Client: The site offers a greasy helix face beside a strand whose backbone is available for hydrogen bonding. How can a nanobody cover the one while pairing with the other? The target is an IclR-ED domain-containing protein from Klebsiella pneumoniae.

Target sequence: MGSGCPFSVPPGRLWLASLPEAECETVLQRITREQRTPYTVTDIASLMEKIAQVRRQGYATIEQEFEIGMLVLAVPLTDREGTWWGALSLTSHQSRTSLEALCRDHLDLLYSAQAMLVG

Starting nanobody: QVQLVESGGGLVQAGGSLRLSCAASGLTFSTAVLGWFRQAPGKEREFVAAINSDGSTNYADSVKGRFTISRDNSKNTQYLQMNSLKPEDTAVYYCAAAARIRGLPGFWLLYWGQGTQVTVSS

Predicted starting complex, target first:
């Protein structure tokens, strides 16, 4: 269920954040960390810091790491027992909005929309 | 580009009925989970109803027995039939669709419409 997620997309970062820290680091060491854009974070120490932030805030953002101009906001899908089974994402583009505005205007919408999938 | 367009909103007296429609372009509904949300002035957007690709449905407690969600995949459209309307149903109603991300099981992209106003007068 989460084993094939790319590290540079918010669903993958949410899955990595659901793992114990040592396991997360082991996964990052084993995967190919492709530089998709000049903004892609590939350094393990930096990725661990970003994943720690995801773990603290409960959601993930990606700014241009997968595609230039792409903004992504994602929330996790977990059952009542805390078992991870996916993620729900929104995408936009920096030509239409900023990451700050995307989060301000849509984070609560994503959380409420979880009910469509885990109700 | 994906667009979801709601229609069917309006003013209705308590006890009345309305049928909302939501048509999509740029997105095929057949494998998507579809839903409706609503937002009253000064309140957070809340879940109303959802229908899975297999036809199974889920409703907020406040609308069970009064609202029915349905889908017509051949028209790429979903509907919300709202019966026995109450003033507390007054809100902007938003169409939503969660589409699977190809190649990433369990991962969904959410799309929203612009909303349609429903006003229920007492």
């Amino acid at each position: 269920m989460g084993s094939g997620c790319p590290f540079s997309v918010p669903p993958g970062r949410l899955w990595l954040a659901s793992l114990p820290e040592a396991e997360c680091e082991t996964v990052l060491q084993r995967i190919t960390r492709e530089q998709r854009t000049p903004y892609t974070v590939t350094d393990i120490a930096s990725l661990m810091e970003k994943i720690a932030q995801v773990r603290r805030q409960g959601y993930a953002t990606i700014e241009q790491e997968f595609e230039i101009g792409m903004l992504v906001l994602a929330v996790p899908l977990t059952d009542r027992e805390g078992t991870w089974w996916g993620a729900l994402s929104l995408t936009s583009h920096q030509s239409r909005t900023s990451l700050e505005a995307l989060c301000r205007d849509h984070l609560d919408l994503l959380y409420s929309a979880q009910a469509m999938l885990v109700g | 580009q994906v667009q979801l367009v709601e229609s069917g909103g309006g003013l209705v007296q308590a006890g009345g009925s309305l049928r909302l429609s939501c048509a999509a372009s740029g997105l095929t509904f057949s494998t998507a989970v579809l839903g409706w949300f609503r937002q009253a002035p000064g309140k957070e957007r809340e879940f109303v109803a959802a229908i899975n690709s297999d036809g199974s449905t889920n409703y907020a407690d406040s609308v069970k027995g009064r609202f029915t969600i349905s889908r017509d995949n051949s028209k790429n459209t979903q509907y919300l039939q709202m019966n026995s309307l109450k003033p507390e149903d007054t809100a902007v109603y938003y169409c939503a669709a969660a589409a699977r991300i190809r190649g990433l099981p369990g991962f969904w992209l959410l799309y929203w419409g612009q909303g349609t106003q429903v006003t229920v007068s007492s």

Consultant: The starting design pairs its CDR3 backbone with target Ala87 and Ser89, while framework and CDR side chains cover the helix from target Leu109 to Leu117. Numbering is sequential along each chain, not an antibody scheme. All structures and binding outcomes here are computational estimates, and none has been measured.

Client: What does G35R do in the nanobody's CDR1?

Consultant: It is predicted to impair binding severely. Gly35 only grazes target Met116, and with arginine no reliable complex emerges. A long, charged side chain probably cannot fit so close to the hydrophobic helix.

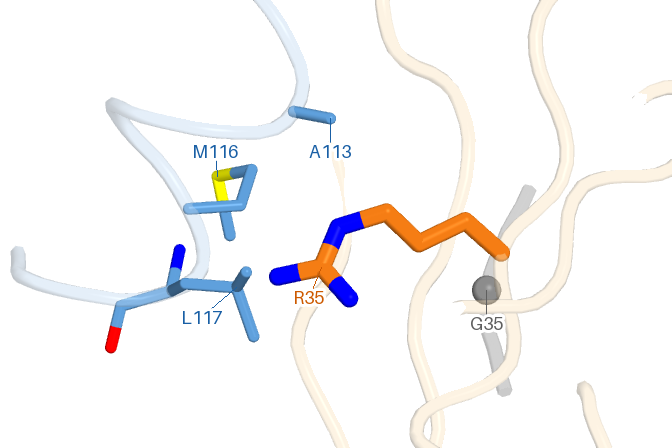
G35R near target Ala113, Met116 and Leu117, with the old side chain gray, the new one orange and target residues blue. Dashes in these pictures mark polar contacts in a single prediction; the text goes by what most predictions agree on, which may be fewer bonds.

Client: And W108L, in CDR3?

Consultant: This variant is predicted to bind worse. The backbone hydrogen bonds to target Ala87 and Ser89 survive, but leucine rests on target Leu88 where tryptophan lay against Leu117. New contacts between the loop and the target's N-terminal stretch apparently do not replace the aromatic ring.

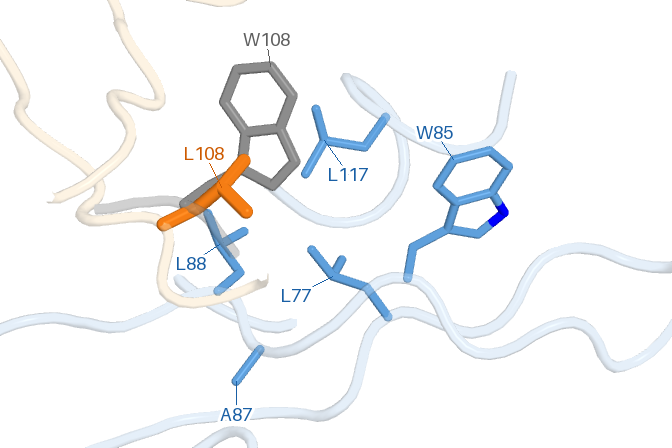
W108L with target Leu77, Trp85, Ala87, Leu88 and Leu117.

Client: What about N58Y in CDR2 together with F107V in CDR3?

Consultant: The pair is predicted to bind much worse. Asn58 brushes target Ala115 and Gly119, whereas tyrosine finds no lasting contact. Phe107 lies against target Cys5, Pro11, Trp84 and Ala87, and valine keeps only Pro11. Either mutation could be responsible.

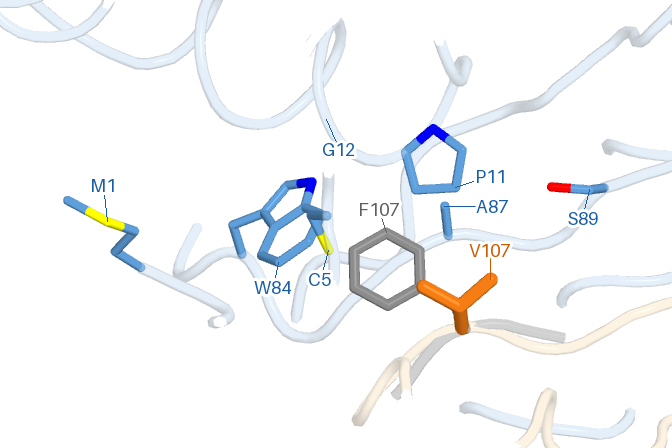
F107V with target Cys5, Pro11, Trp84 and Ala87.

Client: How does L110E, also in CDR3, fare?

Consultant: It is predicted to impair binding. The nanobody's Leu110 nestles against target Leu88, Leu110 and Ala113. Glutamate instead touches target Phe7 and hydrogen-bonds to Ser8, Ser89 and Thr91, with the nanobody in a different pose. The charge seems poorly suited to leucine's greasy seat.

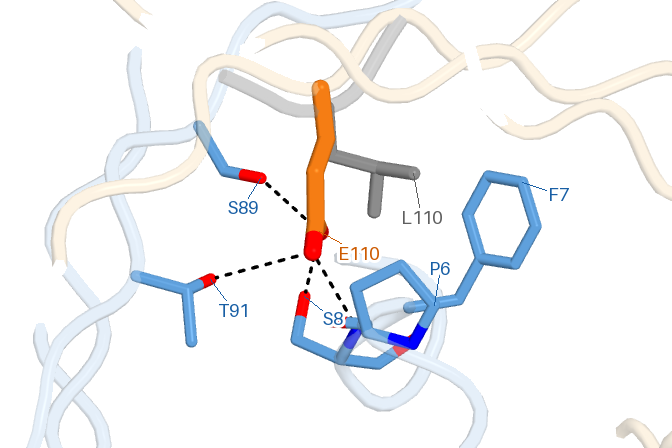
L110E with target Phe7, Ser8, Ser89 and Thr91, the old binder laid onto the new pose.

Client: What happens with F107P?

Consultant: Binding is predicted to be far worse. The phenyl ring's contacts give way to no dependable pose. Proline restricts the backbone and lacks an amide hydrogen, which could disrupt the strand pairing on either side.

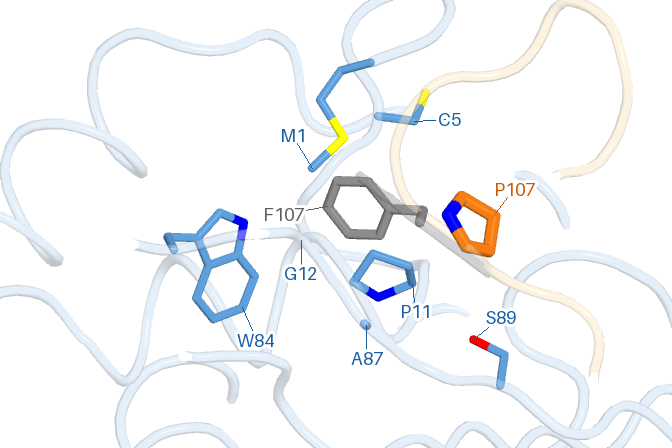
F107P with target Cys5, Pro11, Trp84 and Ala87.

Client: And L109G, further along that loop?

Consultant: The variant is predicted to bind worse. The nanobody's Leu109 rests on target Ser89, while glycine hardly reaches Leu88 and Ser89. Although the nanobody's Trp108 gains a hydrogen bond to target Ser89, a side chain covering this strand seems useful.

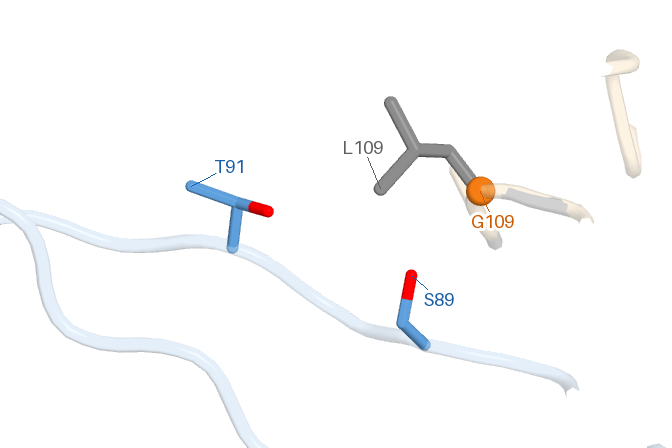
L109G with target Ser89 and Thr91.

Client: Suppose L34P in CDR1 is combined with F107K.

Consultant: Together they are predicted to impair binding greatly. Leu34's faint contact with target Met116 and Phe107's packing give way to no credible complex. Proline might distort the nanobody's fold, or lysine might suit the nonpolar patch badly; the two cannot be separated.

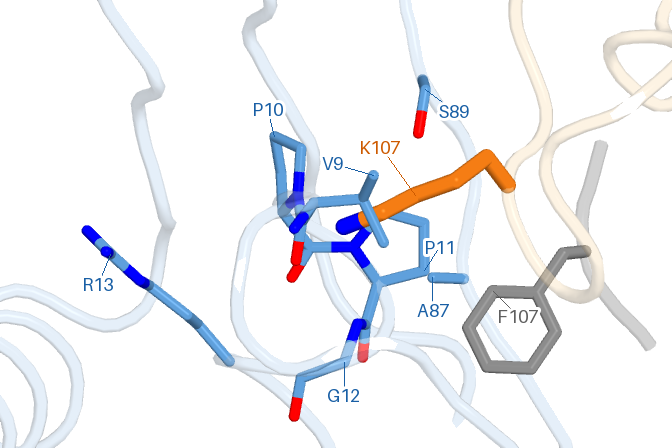
F107K with target Pro11, Gly12, Arg13 and Ala87, the variant laid onto the earlier design's pose.

Client: What about F107I alone?

Consultant: It is predicted to bind much worse. Isoleucine keeps target Pro11 and Trp84 but loses Cys5 and Ala87, while the nanobody's Trp108 picks up target Leu77. Hydrophobicity alone seems insufficient; branching beside the backbone may be awkward here.

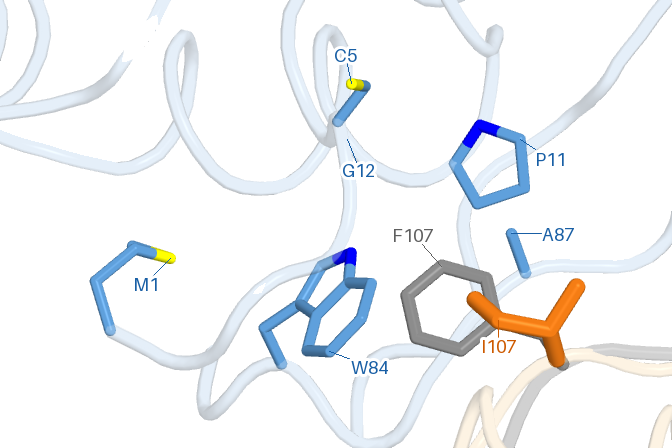
F107I with target Cys5, Pro11, Trp84 and Ala87.

Client: And F107R?

Consultant: Arginine is predicted to impair binding heavily, leaving no trustworthy pose. A bulky positive charge is plausibly a poor match for the surface that phenylalanine covers around target Pro11 and Trp84.

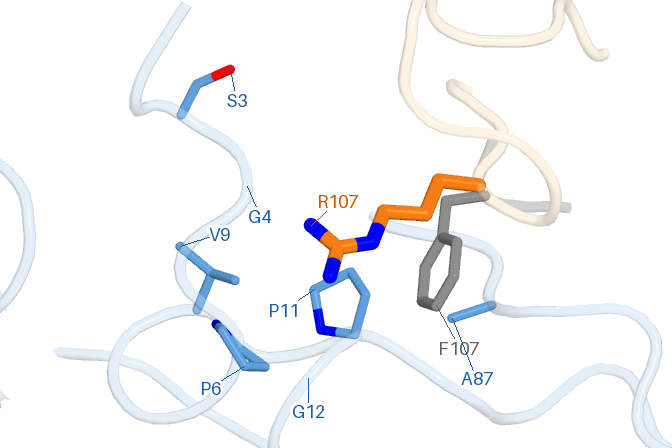
F107R with target Pro6, Val9, Pro11 and Ala87.

Client: What does P105N do, earlier in CDR3?

Consultant: It is predicted to leave binding about the same. Neither residue holds a steady contact with the target, which may explain the tolerance. The starting sequence remains the best design so far.

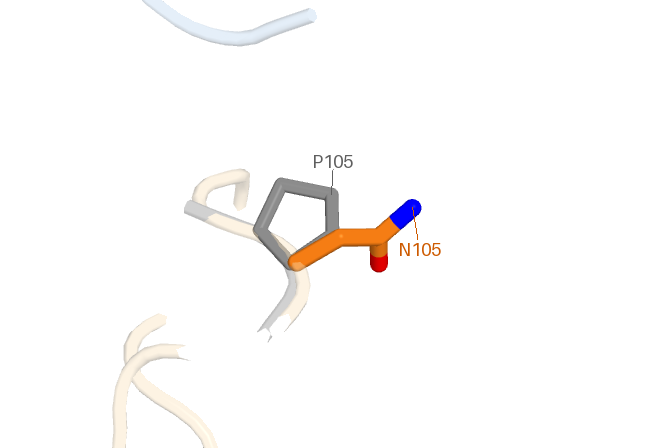
P105N, with no target residue close enough to be drawn.

Client: How about L34M with W108Y?

Consultant: This variant is predicted to bind better. Methionine, like leucine, only skims target Met116. Tyrosine keeps the backbone bonds and the contact with target Leu117, and adds Leu77 and Trp85. That suggests a snugger fit for the smaller ring, though neither mutation is tested alone. Both are carried forward in the best design so far.

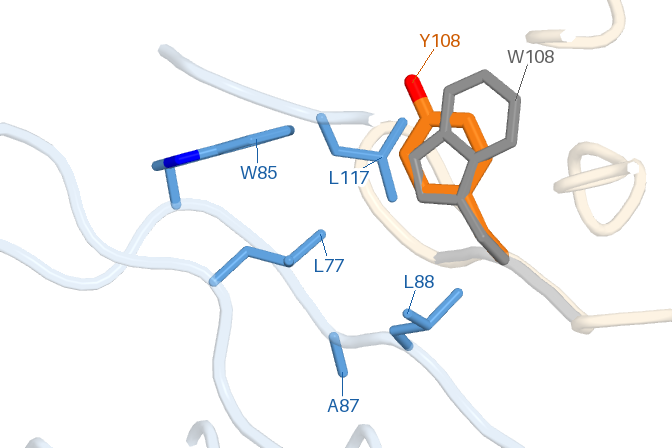
W108Y with target Leu77, Trp85, Ala87, Leu88 and Leu117.

Client: On that background, what does G106L do?

Consultant: Predicted binding is essentially unchanged. Leucine retains glycine's backbone bond to target Ala87 and adds packing against Trp84 and Trp85. The contacts do not explain why this brings no gain, and Gly106 stays.

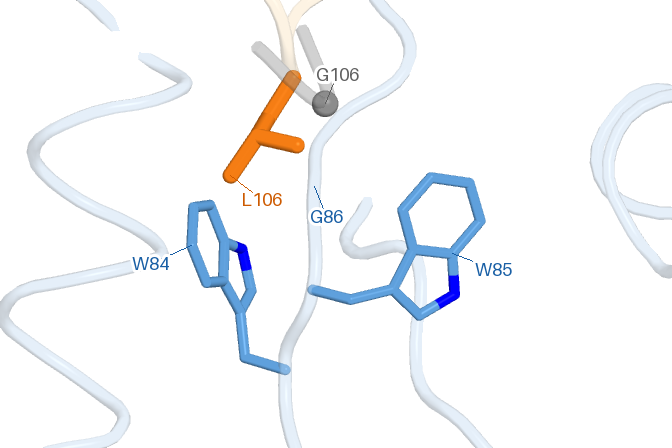
G106L with target Trp84, Trp85 and Gly86.

Client: And Y108S?

Consultant: Serine is predicted to bind far worse, with no convincing pose. It has a hydroxyl but no ring to span target Leu77, Trp85 and Leu117. Taken with the leucine variant, this points to a need for aromatic bulk.

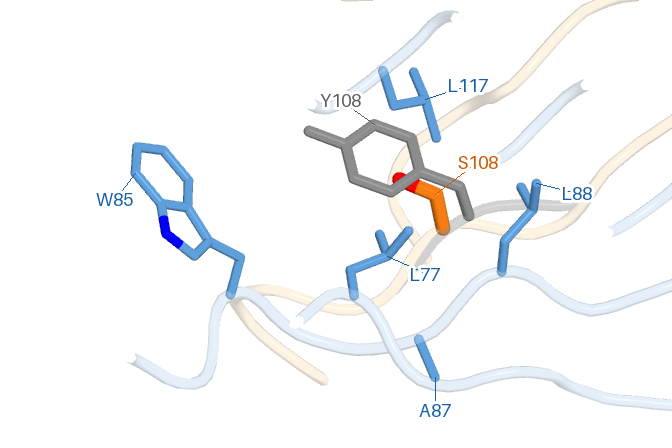
Y108S with target Leu77, Trp85, Ala87, Leu88 and Leu117.

Client: What comes of L109E?

Consultant: It is predicted to improve binding. Where leucine simply leans on target Ser89, glutamate hydrogen-bonds to Ser89 and Thr91, including the Thr91 backbone, and lies against Leu90 and Thr91. The nanobody's Tyr108 also gains a bond to target Ser89. A carboxylate likely suits these hydroxyls, and the mutation joins the best design so far.

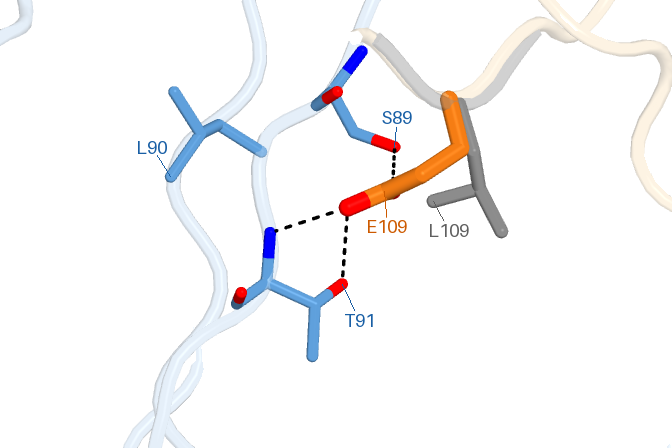
L109E with target Ser89, Leu90 and Thr91.

Client: What about A98D and F107M, both in CDR3?

Consultant: They are predicted to impair binding sharply. Beforehand, Ala98 touches target Leu117, and Phe107 covers target Pro11, Trp84, Gly86 and Ala87; afterwards no pose is reliable. Burying aspartate against leucine could be costly, but methionine may contribute too.

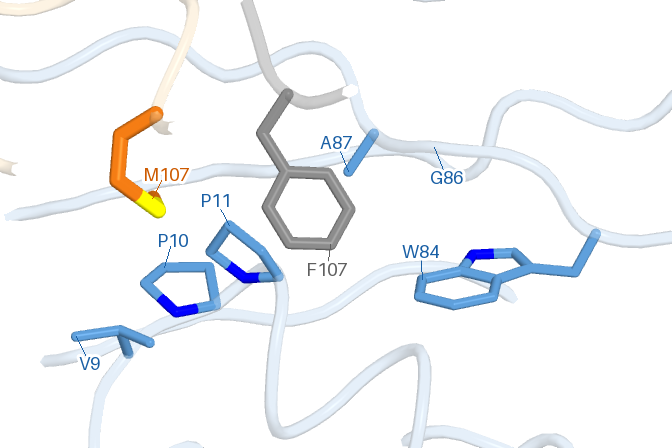
F107M with target Pro11, Trp84, Gly86 and Ala87, the variant laid onto the earlier design's pose.

Client: And F107G?

Consultant: It is predicted to bind about as well as the best design so far. Glycine gives up the ring's packing and just grazes target Met1 and Ala87, while the nanobody's Leu104 gains target Pro6. So the ring is dispensable here. Perhaps an ill-fitting side chain costs more than none, or the mutations already adopted make the loop more forgiving. Phe107 is kept.

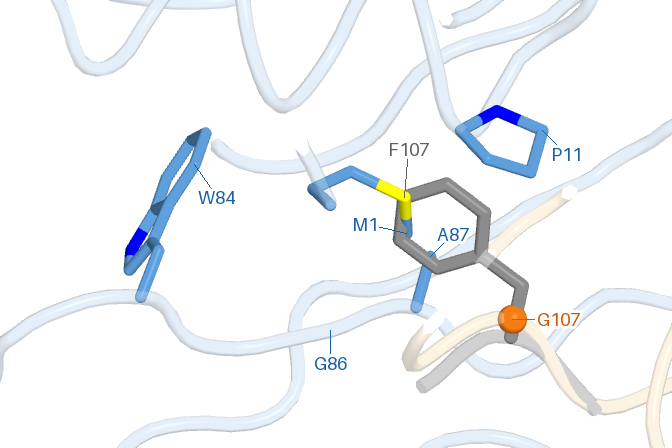
F107G with target Met1, Pro11, Trp84, Gly86 and Ala87.

Client: What does V33G do in CDR1?

Consultant: The variant is predicted to bind better. Valine presses on target Met116 and Leu117, which glycine scarcely touches. The nanobody's Ala50 gains target Ala115, its Asn52 gains Met116, and its Phe37 trades Met116 for Leu109. Its Leu110 loses target Leu88, and its Glu44 no longer sits near the like-charged target Asp108. Removing bulk may let the helix settle more comfortably. This mutation is carried forward.

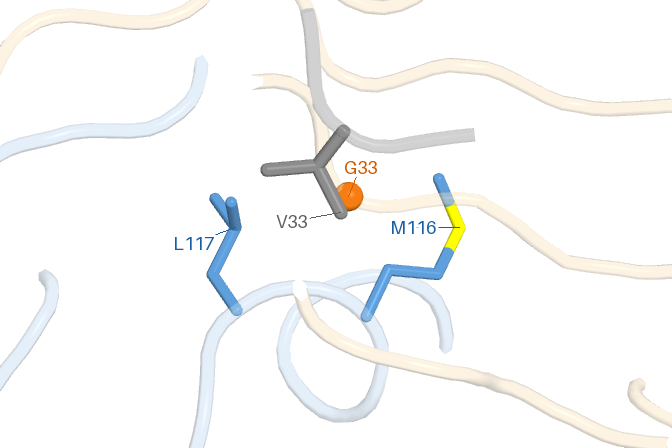
V33G with target Met116 and Leu117.

Client: Which design is best overall?

Consultant: The one carrying V33G, L34M, W108Y and L109E. It is predicted to bind far better than the start, with a confidently modelled interface.

Final nanobody: QVQLVESGGGLVQAGGSLRLSCAASGLTFSTAGMGWFRQAPGKEREFVAAINSDGSTNYADSVKGRFTISRDNSKNTQYLQMNSLKPEDTAVYYCAAAARIRGLPGFYELYWGQGTQVTVSS

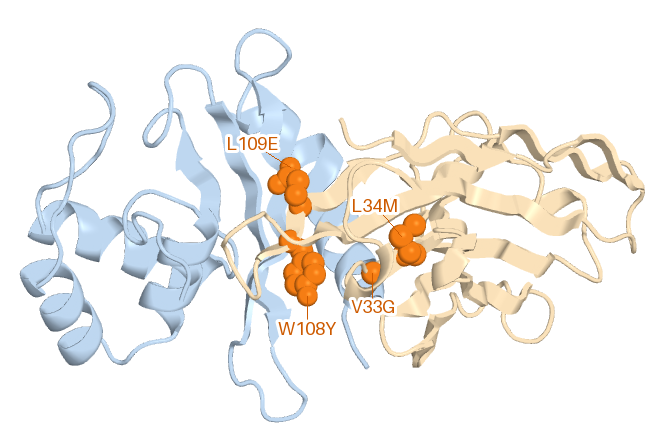
The whole final complex, with the target pale blue, the binder pale orange and side chains that differ from the start as orange spheres.

Client: What does this target want from a binder?

Consultant: The predictions favor a CDR3 whose backbone, at 106, 108 and 110, pairs with target Ala87 and Ser89. Its side chains should match their surroundings: an aromatic at 108 for target Leu77, Trp85 and Leu117, glutamate at 109 for target Ser89 and Thr91, and leucine at 110 for target Leu110 and Ala113. Position 107 does well with phenylalanine, though glycine is tolerated in the later background.

The target helix is covered by the nanobody's Phe37, Arg45, Phe47, Ala50, Ala96, Ala98 and Trp112, with Asn52 and Asn58 hydrogen-bonding to the backbone around its end. Near target Met116, the predictions favor glycine at nanobody positions 33 and 35. They argue against arginine at 35, proline, isoleucine or arginine at 107, leucine or serine at 108, glycine at 109 and glutamate at 110.